# Minibinder design against Cystatin-F

Target, Cystatin-F: MRAAGTLLAFCCLVLSTTGGPSPDTCSQDLNSRVKPGFPKTIKTNDPGVLQAARYSVEKFNNCTNDMFLFKESRITRALVQIVKGLKYMLEVEIGRTTCKKNQHLRLDDCDFQTNHTLKQTLSCYSEVWVVPWLQHFEVPVLRCH

Starting binder: NKEEQLEQMLKILELMLKEYFDYKKNNPDKIKSDPEYRERLLEMKEDYLDFLKEFIEFAKENQ

Here is the predicted structure of the unmutated complex.
Amino acid sequence: MRAAGTLLAFCCLVLSTTGGPSPDTCSQDLNSRVKPGFPKTIKTNDPGVLQAARYSVEKFNNCTNDMFLFKESRITRALVQIVKGLKYMLEVEIGRTTCKKNQHLRLDDCDFQTNHTLKQTLSCYSEVWVVPWLQHFEVPVLRCH
Amino acid sequence: NKEEQLEQMLKILELMLKEYFDYKKNNPDKIKSDPEYRERLLEMKEDYLDFLKEFIEFAKENQ
């Protein structure tokens, strides 16, 4: 029970970053299968853009081991591209919330951290492919700093 | 809801077709001089027709 705690933290990091033996959503790439149209600017308050930003932060939460959930706070730029579906290319800021991970909390109900030692904002670029008639989406690209 | 799904596919088809015609209209000099442009136009037309076929097949499954 004692020494296992340190090794478990190391093993969890390896499992979450290397993909392990099971399939994970953190390494999928399906955008190469479709021939894209031409990207065009779209309003950052467009409902599809808002949903794509939510998908992006959900992937961030699923692919990282922070104690708290992150939530989209500001979309600074959005492009949309017609493929078989819609491909969104987003510049989005995400911030740590007060909601603890793994408590099945809805992000809509989560407030951003106000404690300056816990507060964190990341700038992200994401690509989100949405196929509305199949109720399917993927986040093939997510890069946050 | 299948009816909503069909509407979403139709909106994508409309956007694909608009993109094709805009690409033709905005590049009138390239049809004669740029083989990659011509190939891109054909690919856009084929993608539209392929997706239209998918739409029709999906619509038939709702009966």

All structures and binding effects described here were computed, and experiments would be needed to confirm them.

1. Against the starting design, E19→M/R40→I likely lost on predicted binding. Binder E19, on helix 1, had hydrogen-bonded to the backbone of target F38 and rested against F38 and I82. Binder R40, on helix 3, had bonded to the backbone of target G37 and also touched F38. Neither nonpolar replacement could supply such bonds, a possible cause, but the mutant had no reliable pose and the two effects could not be separated.

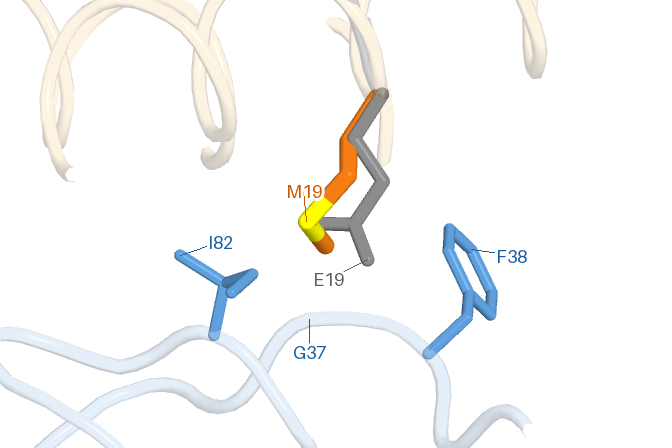
E19→M overlaid on the earlier pose, with the old side chain gray, the new one orange and target G37, F38 and I82 blue. Throughout, dashed lines are the polar contacts of just the one model drawn; the text follows the consensus of the predictions, so the two can differ.

2. With E19→R/F58→M in the binder, predicted affinity fell. The first change reversed the charge of a side chain lying against target F38 and I82, while the second replaced a helix 3 ring that only grazed target W133. The mutant could not be placed with confidence, and either change could have been responsible.

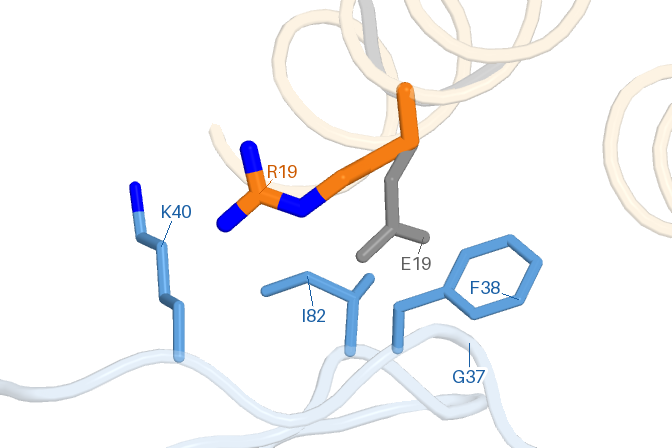
E19→R overlaid on the earlier pose, near target G37, F38, K40 and I82.

3. On this prediction, L15→V/E54→W made binding weaker. Binder L15, on helix 1, had leaned on target I82, and binder E54, on helix 3, had formed a salt bridge with target K84. Valine's shorter reach and tryptophan's lack of charge were both plausible costs, though no dependable pose emerged to check them.

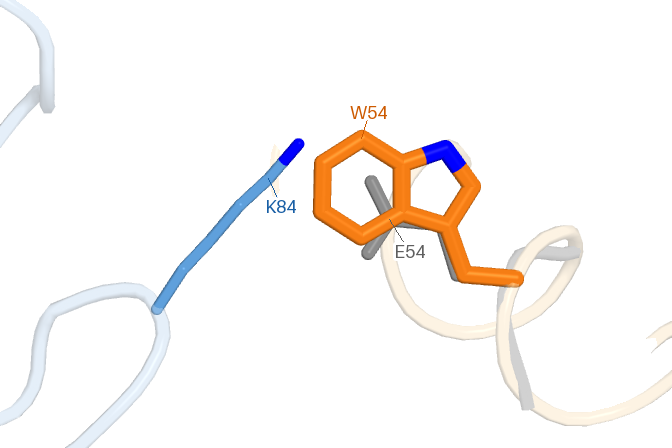
E54→W superimposed on the earlier pose, beside target K84.

4. The computed verdict on Q8→D/L15→F was detrimental. These helix 1 positions had met opposite sides of the site, binder Q8 touching target P132 and binder L15 touching target I82. One became shorter and charged, the other bulkier and aromatic. Their new contacts were unknown because the mutant's placement was uncertain.

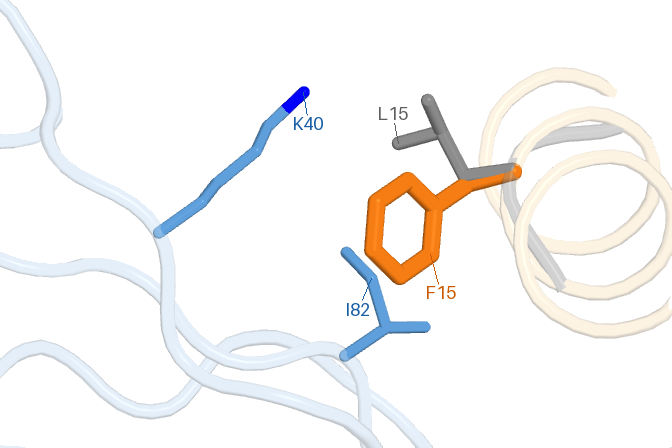
L15→F from the double mutant, overlaid on the earlier pose near target K40 and I82.

5. Against the current lead, still the starting design, R40→S likely tied on predicted binding. Serine gave up the arginine's hydrogen bond to the target G37 backbone and its contact with F38, and found no stable partner of its own. Those interactions therefore appeared to add little net benefit here, perhaps because holding a long, flexible side chain in place carries its own cost. The change was not kept.

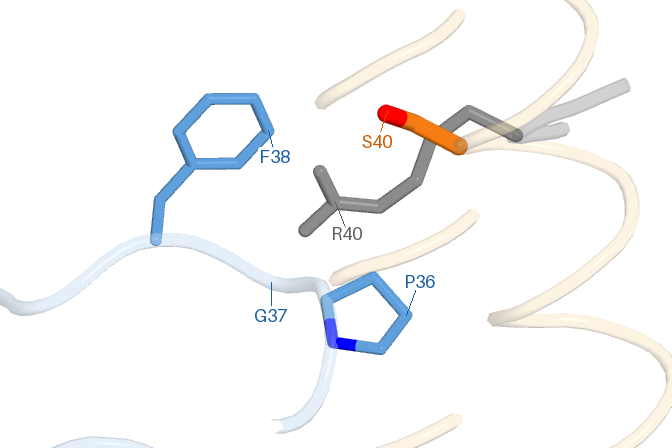
R40→S beside target P36, G37 and F38.

6. Putting Q5→Y into the binder lowered its predicted affinity. Near the start of helix 1, glutamine had lain against target W133 and hydrogen-bonded to its backbone. A rigid tyrosine ring may have been unable to reproduce that geometry, although the mutant gave no trustworthy pose to confirm this.

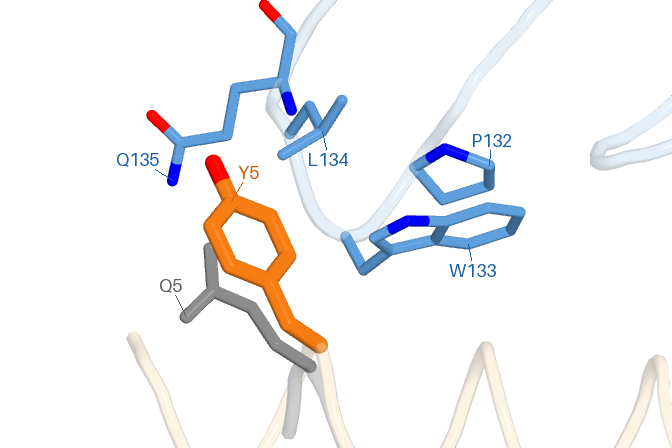
Q5→Y overlaid on the earlier pose, with target P132, W133, L134 and Q135.

7. As modelled, L15→F alone made binding weaker. Leucine had fitted against target I82, whereas the phenylalanine mutant had no well-defined placement. Since both side chains are hydrophobic, size or shape seemed to matter at this spot. This change could also have accounted for the loss in mutant 4, leaving the effect of Q8→D unresolved.

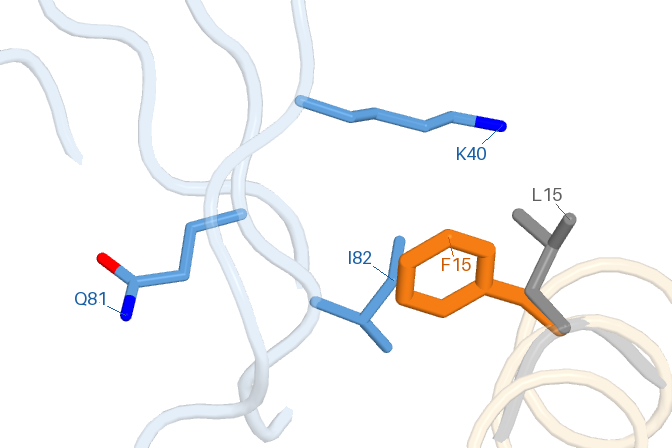
L15→F superimposed on the earlier pose, near target K40, Q81 and I82.

8. The I12→H mutant was computed to be beneficial. On helix 1, isoleucine had made a nonpolar contact with target L86. Histidine kept that contact, added others with target G85 and W133, and hydrogen-bonded to the backbone of V83 and G85. Binder Q8 also gained contact with target W133. The imidazole probably suited this site because it offered a flat packing surface together with nitrogens able to pair with the loop's backbone. This mutant became the current lead.

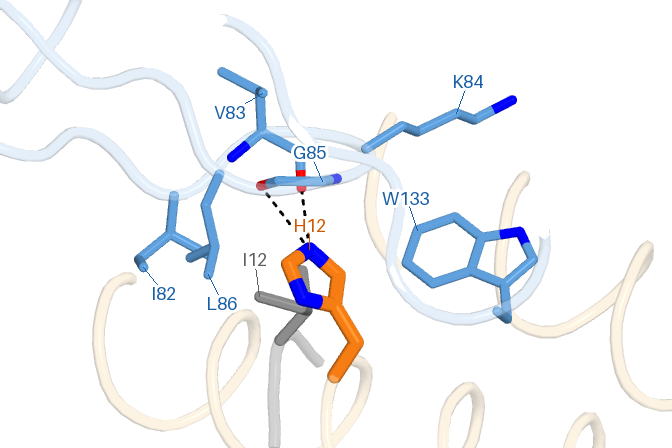
I12→H among target I82, V83, K84, G85, L86 and W133.

9. Against the new lead, E19→A was a likely tie in predicted binding. In that lead, binder E19 formed a salt bridge with target K40 and touched I82. Alanine retained only the I82 contact, and binder R40 lost its contact with target F38. The salt bridge thus seemed dispensable in this setting, as charge pairs exposed to water often are. The lead kept E19.

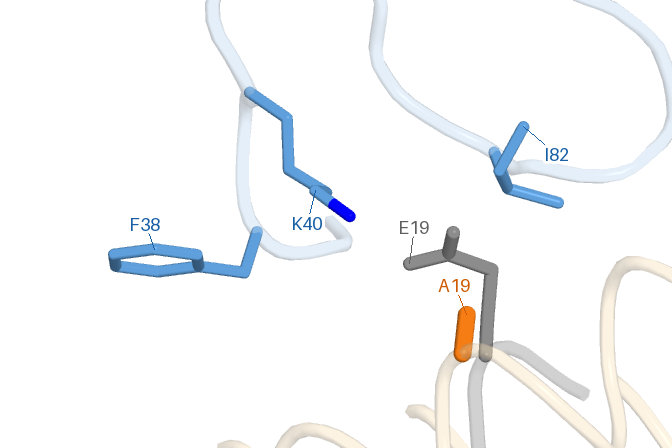
E19→A with target F38, K40 and I82.

10. When E19→Y went into the binder, predicted affinity held. Tyrosine exchanged the salt bridge for a hydrogen bond to the target F38 backbone and lay against F38, K40 and I82, while the binder shifted on the target. The broader contact brought no clear gain, and the change was not carried forward.

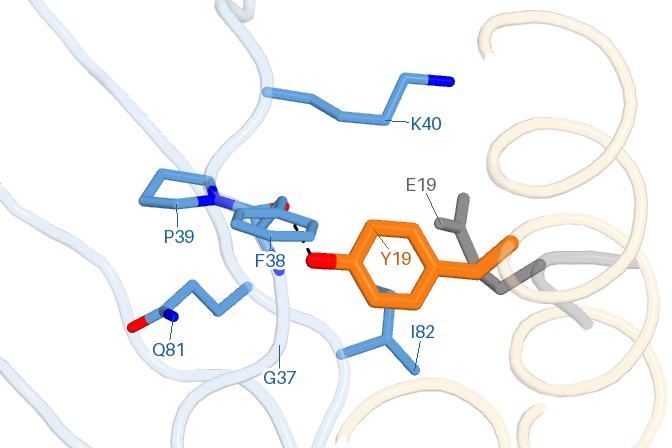
E19→Y among target G37, F38, P39, K40, Q81 and I82.

11. On this prediction, Q5→R/D47→E made binding stronger. Binder R5 rested against target W133 without the backbone hydrogen bond that glutamine had made. On helix 3, D47 had scarcely reached target K84, but in the adjusted pose E47 contacted V83 and K84 and hydrogen-bonded to the K84 backbone. Glutamate's extra methylene plausibly supplied the reach, though neither change was tested alone. Both joined H12 in the current lead.

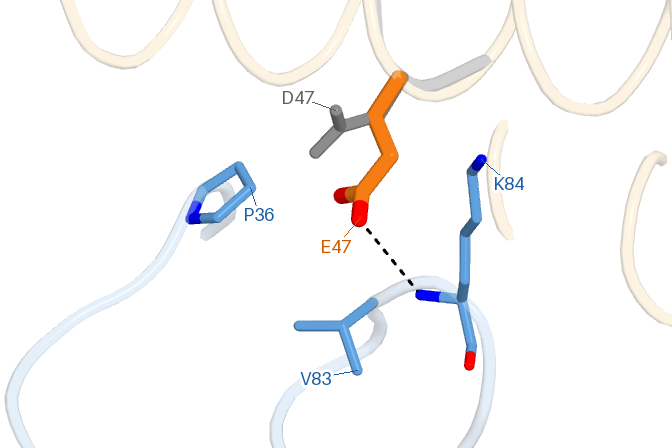
D47→E near target P36, V83 and K84, with the old binder overlaid on the new pose.

12. The computed verdict on K60→L/Q63→H was inconsequential. Binder position 60, late in helix 3, and position 63, in the terminal loop, had no lasting contact with the target before or after. The pose moved, but the tie was consistent with changes outside the interface. Neither was kept.

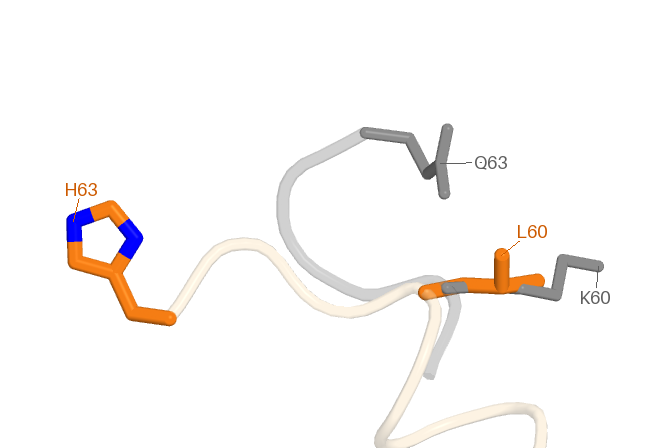
K60→L/Q63→H with the old binder overlaid on the new pose and no target residue close enough to draw.

13. Against the current lead, M9→D/E43→L likely lost on predicted binding. On helix 1, aspartate replaced methionine's nonpolar contact with target W133 with a hydrogen bond. On helix 3, L43 kept the contact with target P36 and added V34. The binder repositioned, bringing its M16 against target V83 and its L41 against F38. However, binder H12 came away from target L86, binder F51 left W133, and binder D50 lost its salt bridge to K84. These losses may have outweighed the gains, but could not be assigned to either change.

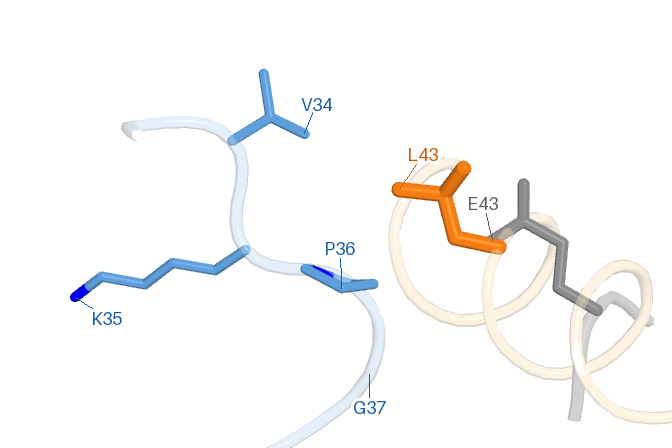
E43→L beside target V34, K35, P36 and G37.

14. With E19→M/Q63→M in the binder, expected affinity fell. Binder M19 still touched target K40 and I82 but could not form the salt bridge, M63 had no stable target contact, and the pose shifted. Alanine and tyrosine had given up the same bridge without penalty in an earlier lead, so the contacts did not readily explain this loss.

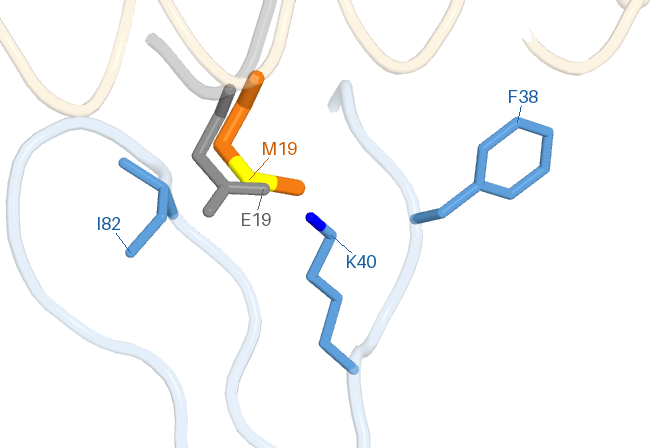
E19→M with target F38, K40 and I82.

15. As modelled, E19→D/E54→L made binding far weaker. Both binder glutamates had been paired with target lysines, E19 with K40 and E54 with K84. Aspartate preserved the charge on a shorter side chain, whereas leucine removed it. Losing the pairing with K84 was a plausible cause, but the mutant yielded no reliable pose.

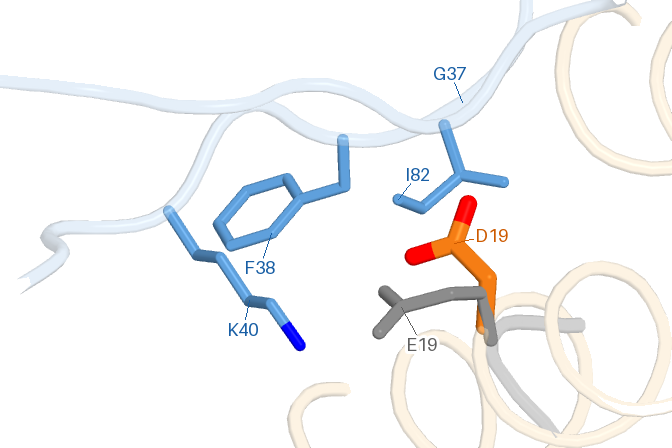
E19→D overlaid on the earlier pose, near target G37, F38, K40 and I82.

16. The E19→D/A59→V mutant made no appreciable difference to computed binding. Binder D19 maintained the salt bridge with target K40 and the contact with I82, while position 59 on helix 3 remained out of steady contact. The pose shifted and binder E47 reached target P36. The lead stayed unchanged, but aspartate's tolerance here suggested that the large loss in mutant 15 came from E54→L or from that particular combination.

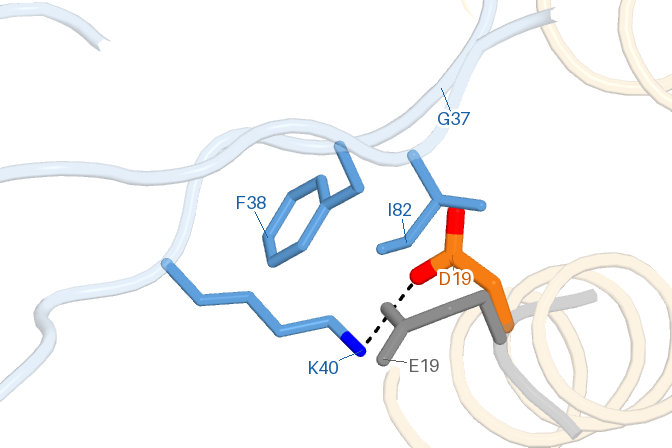
E19→D beside target G37, F38, K40 and I82.

17. Against the current lead, E19→D/Y23→T likely won on predicted binding, and by a large margin. Binder D19 again paired with target K40 and touched I82, and binder E47 again gained target P36 as the pose moved. One turn along helix 1, T23 contacted target F38, as tyrosine had. The contrast with mutant 16 hinted that a smaller residue at 23 let the helix settle more comfortably beside F38. Still, Y23→T was not tested alone, and the contacts did not account for the size of the gain. Both changes entered the current lead.

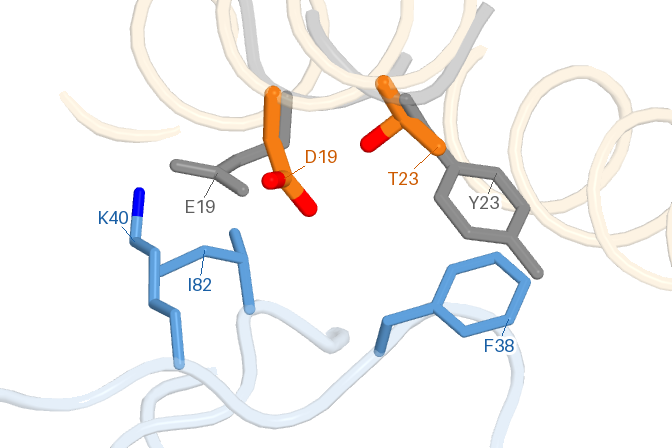
E19→D/Y23→T with target F38, K40 and I82.

18. Putting L15→E/R40→K into the binder lowered its predicted affinity. Binder E15 only brushed target I82, where leucine had sat closely. The new lysine at binder position 40 reproduced arginine's bond to the target G37 backbone and its contact with F38. Placing a charge beside hydrophobic I82 seemed the likelier cost, although the changes were not separated. Neither was kept.

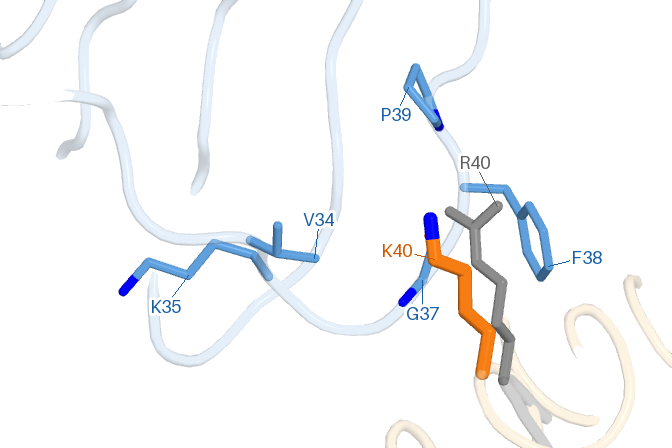
Binder R40→K near target V34, K35, G37, F38 and P39.

The best design overall was mutant 17, which carried Q5→R/I12→H/E19→D/Y23→T/D47→E. It had a confidently modelled interface and was predicted to bind far better than the start.

Final binder: NKEERLEQMLKHLELMLKDYFDTKKNNPDKIKSDPEYRERLLEMKEEYLDFLKEFIEFAKENQ

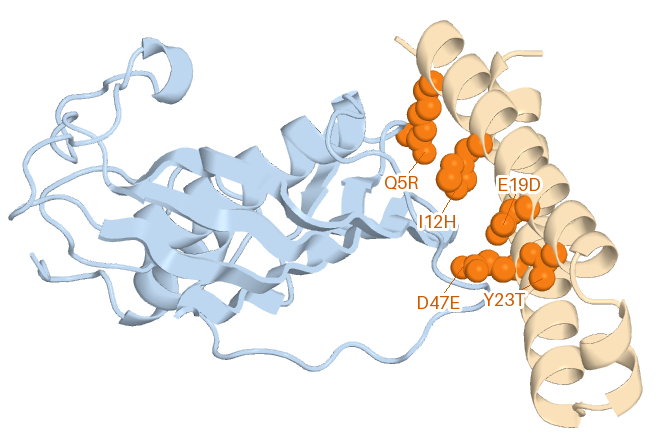
The whole final complex, with the target pale blue, the binder pale orange and side chains that differ from the start as orange spheres.

The predictions favored a binder that met target I82 through L86 with both close packing and backbone hydrogen bonds. Histidine at binder position 12, bonding to target V83 and G85, was the one improvement isolated by a single change. Leucine was preferred at binder position 15, where it shared target I82 with M16 and D19. Target K84 was surrounded by binder acids, E47 bonding to its backbone and D50 and E54 pairing with its charge. Target W133 was covered by the long or aromatic side chains of binder R5, Q8, M9 and F51.

Along target P36 through K40, the favored combination was a short acid at binder position 19 and a small threonine at 23, with binder Y37, R40, E43, M44 and E47 completing the contact. This region seemed more forgiving, since single changes at binder positions 19 and 40 removed polar contacts at no clear predicted cost.

The predictions argued against aromatic replacements at binder positions 5 and 15. Less directly, because the evidence came from paired changes, they also disfavored shortening or charging L15, putting an acid in place of M9, placing methionine or arginine at 19, and trading the charge of E54 for a hydrophobic side chain.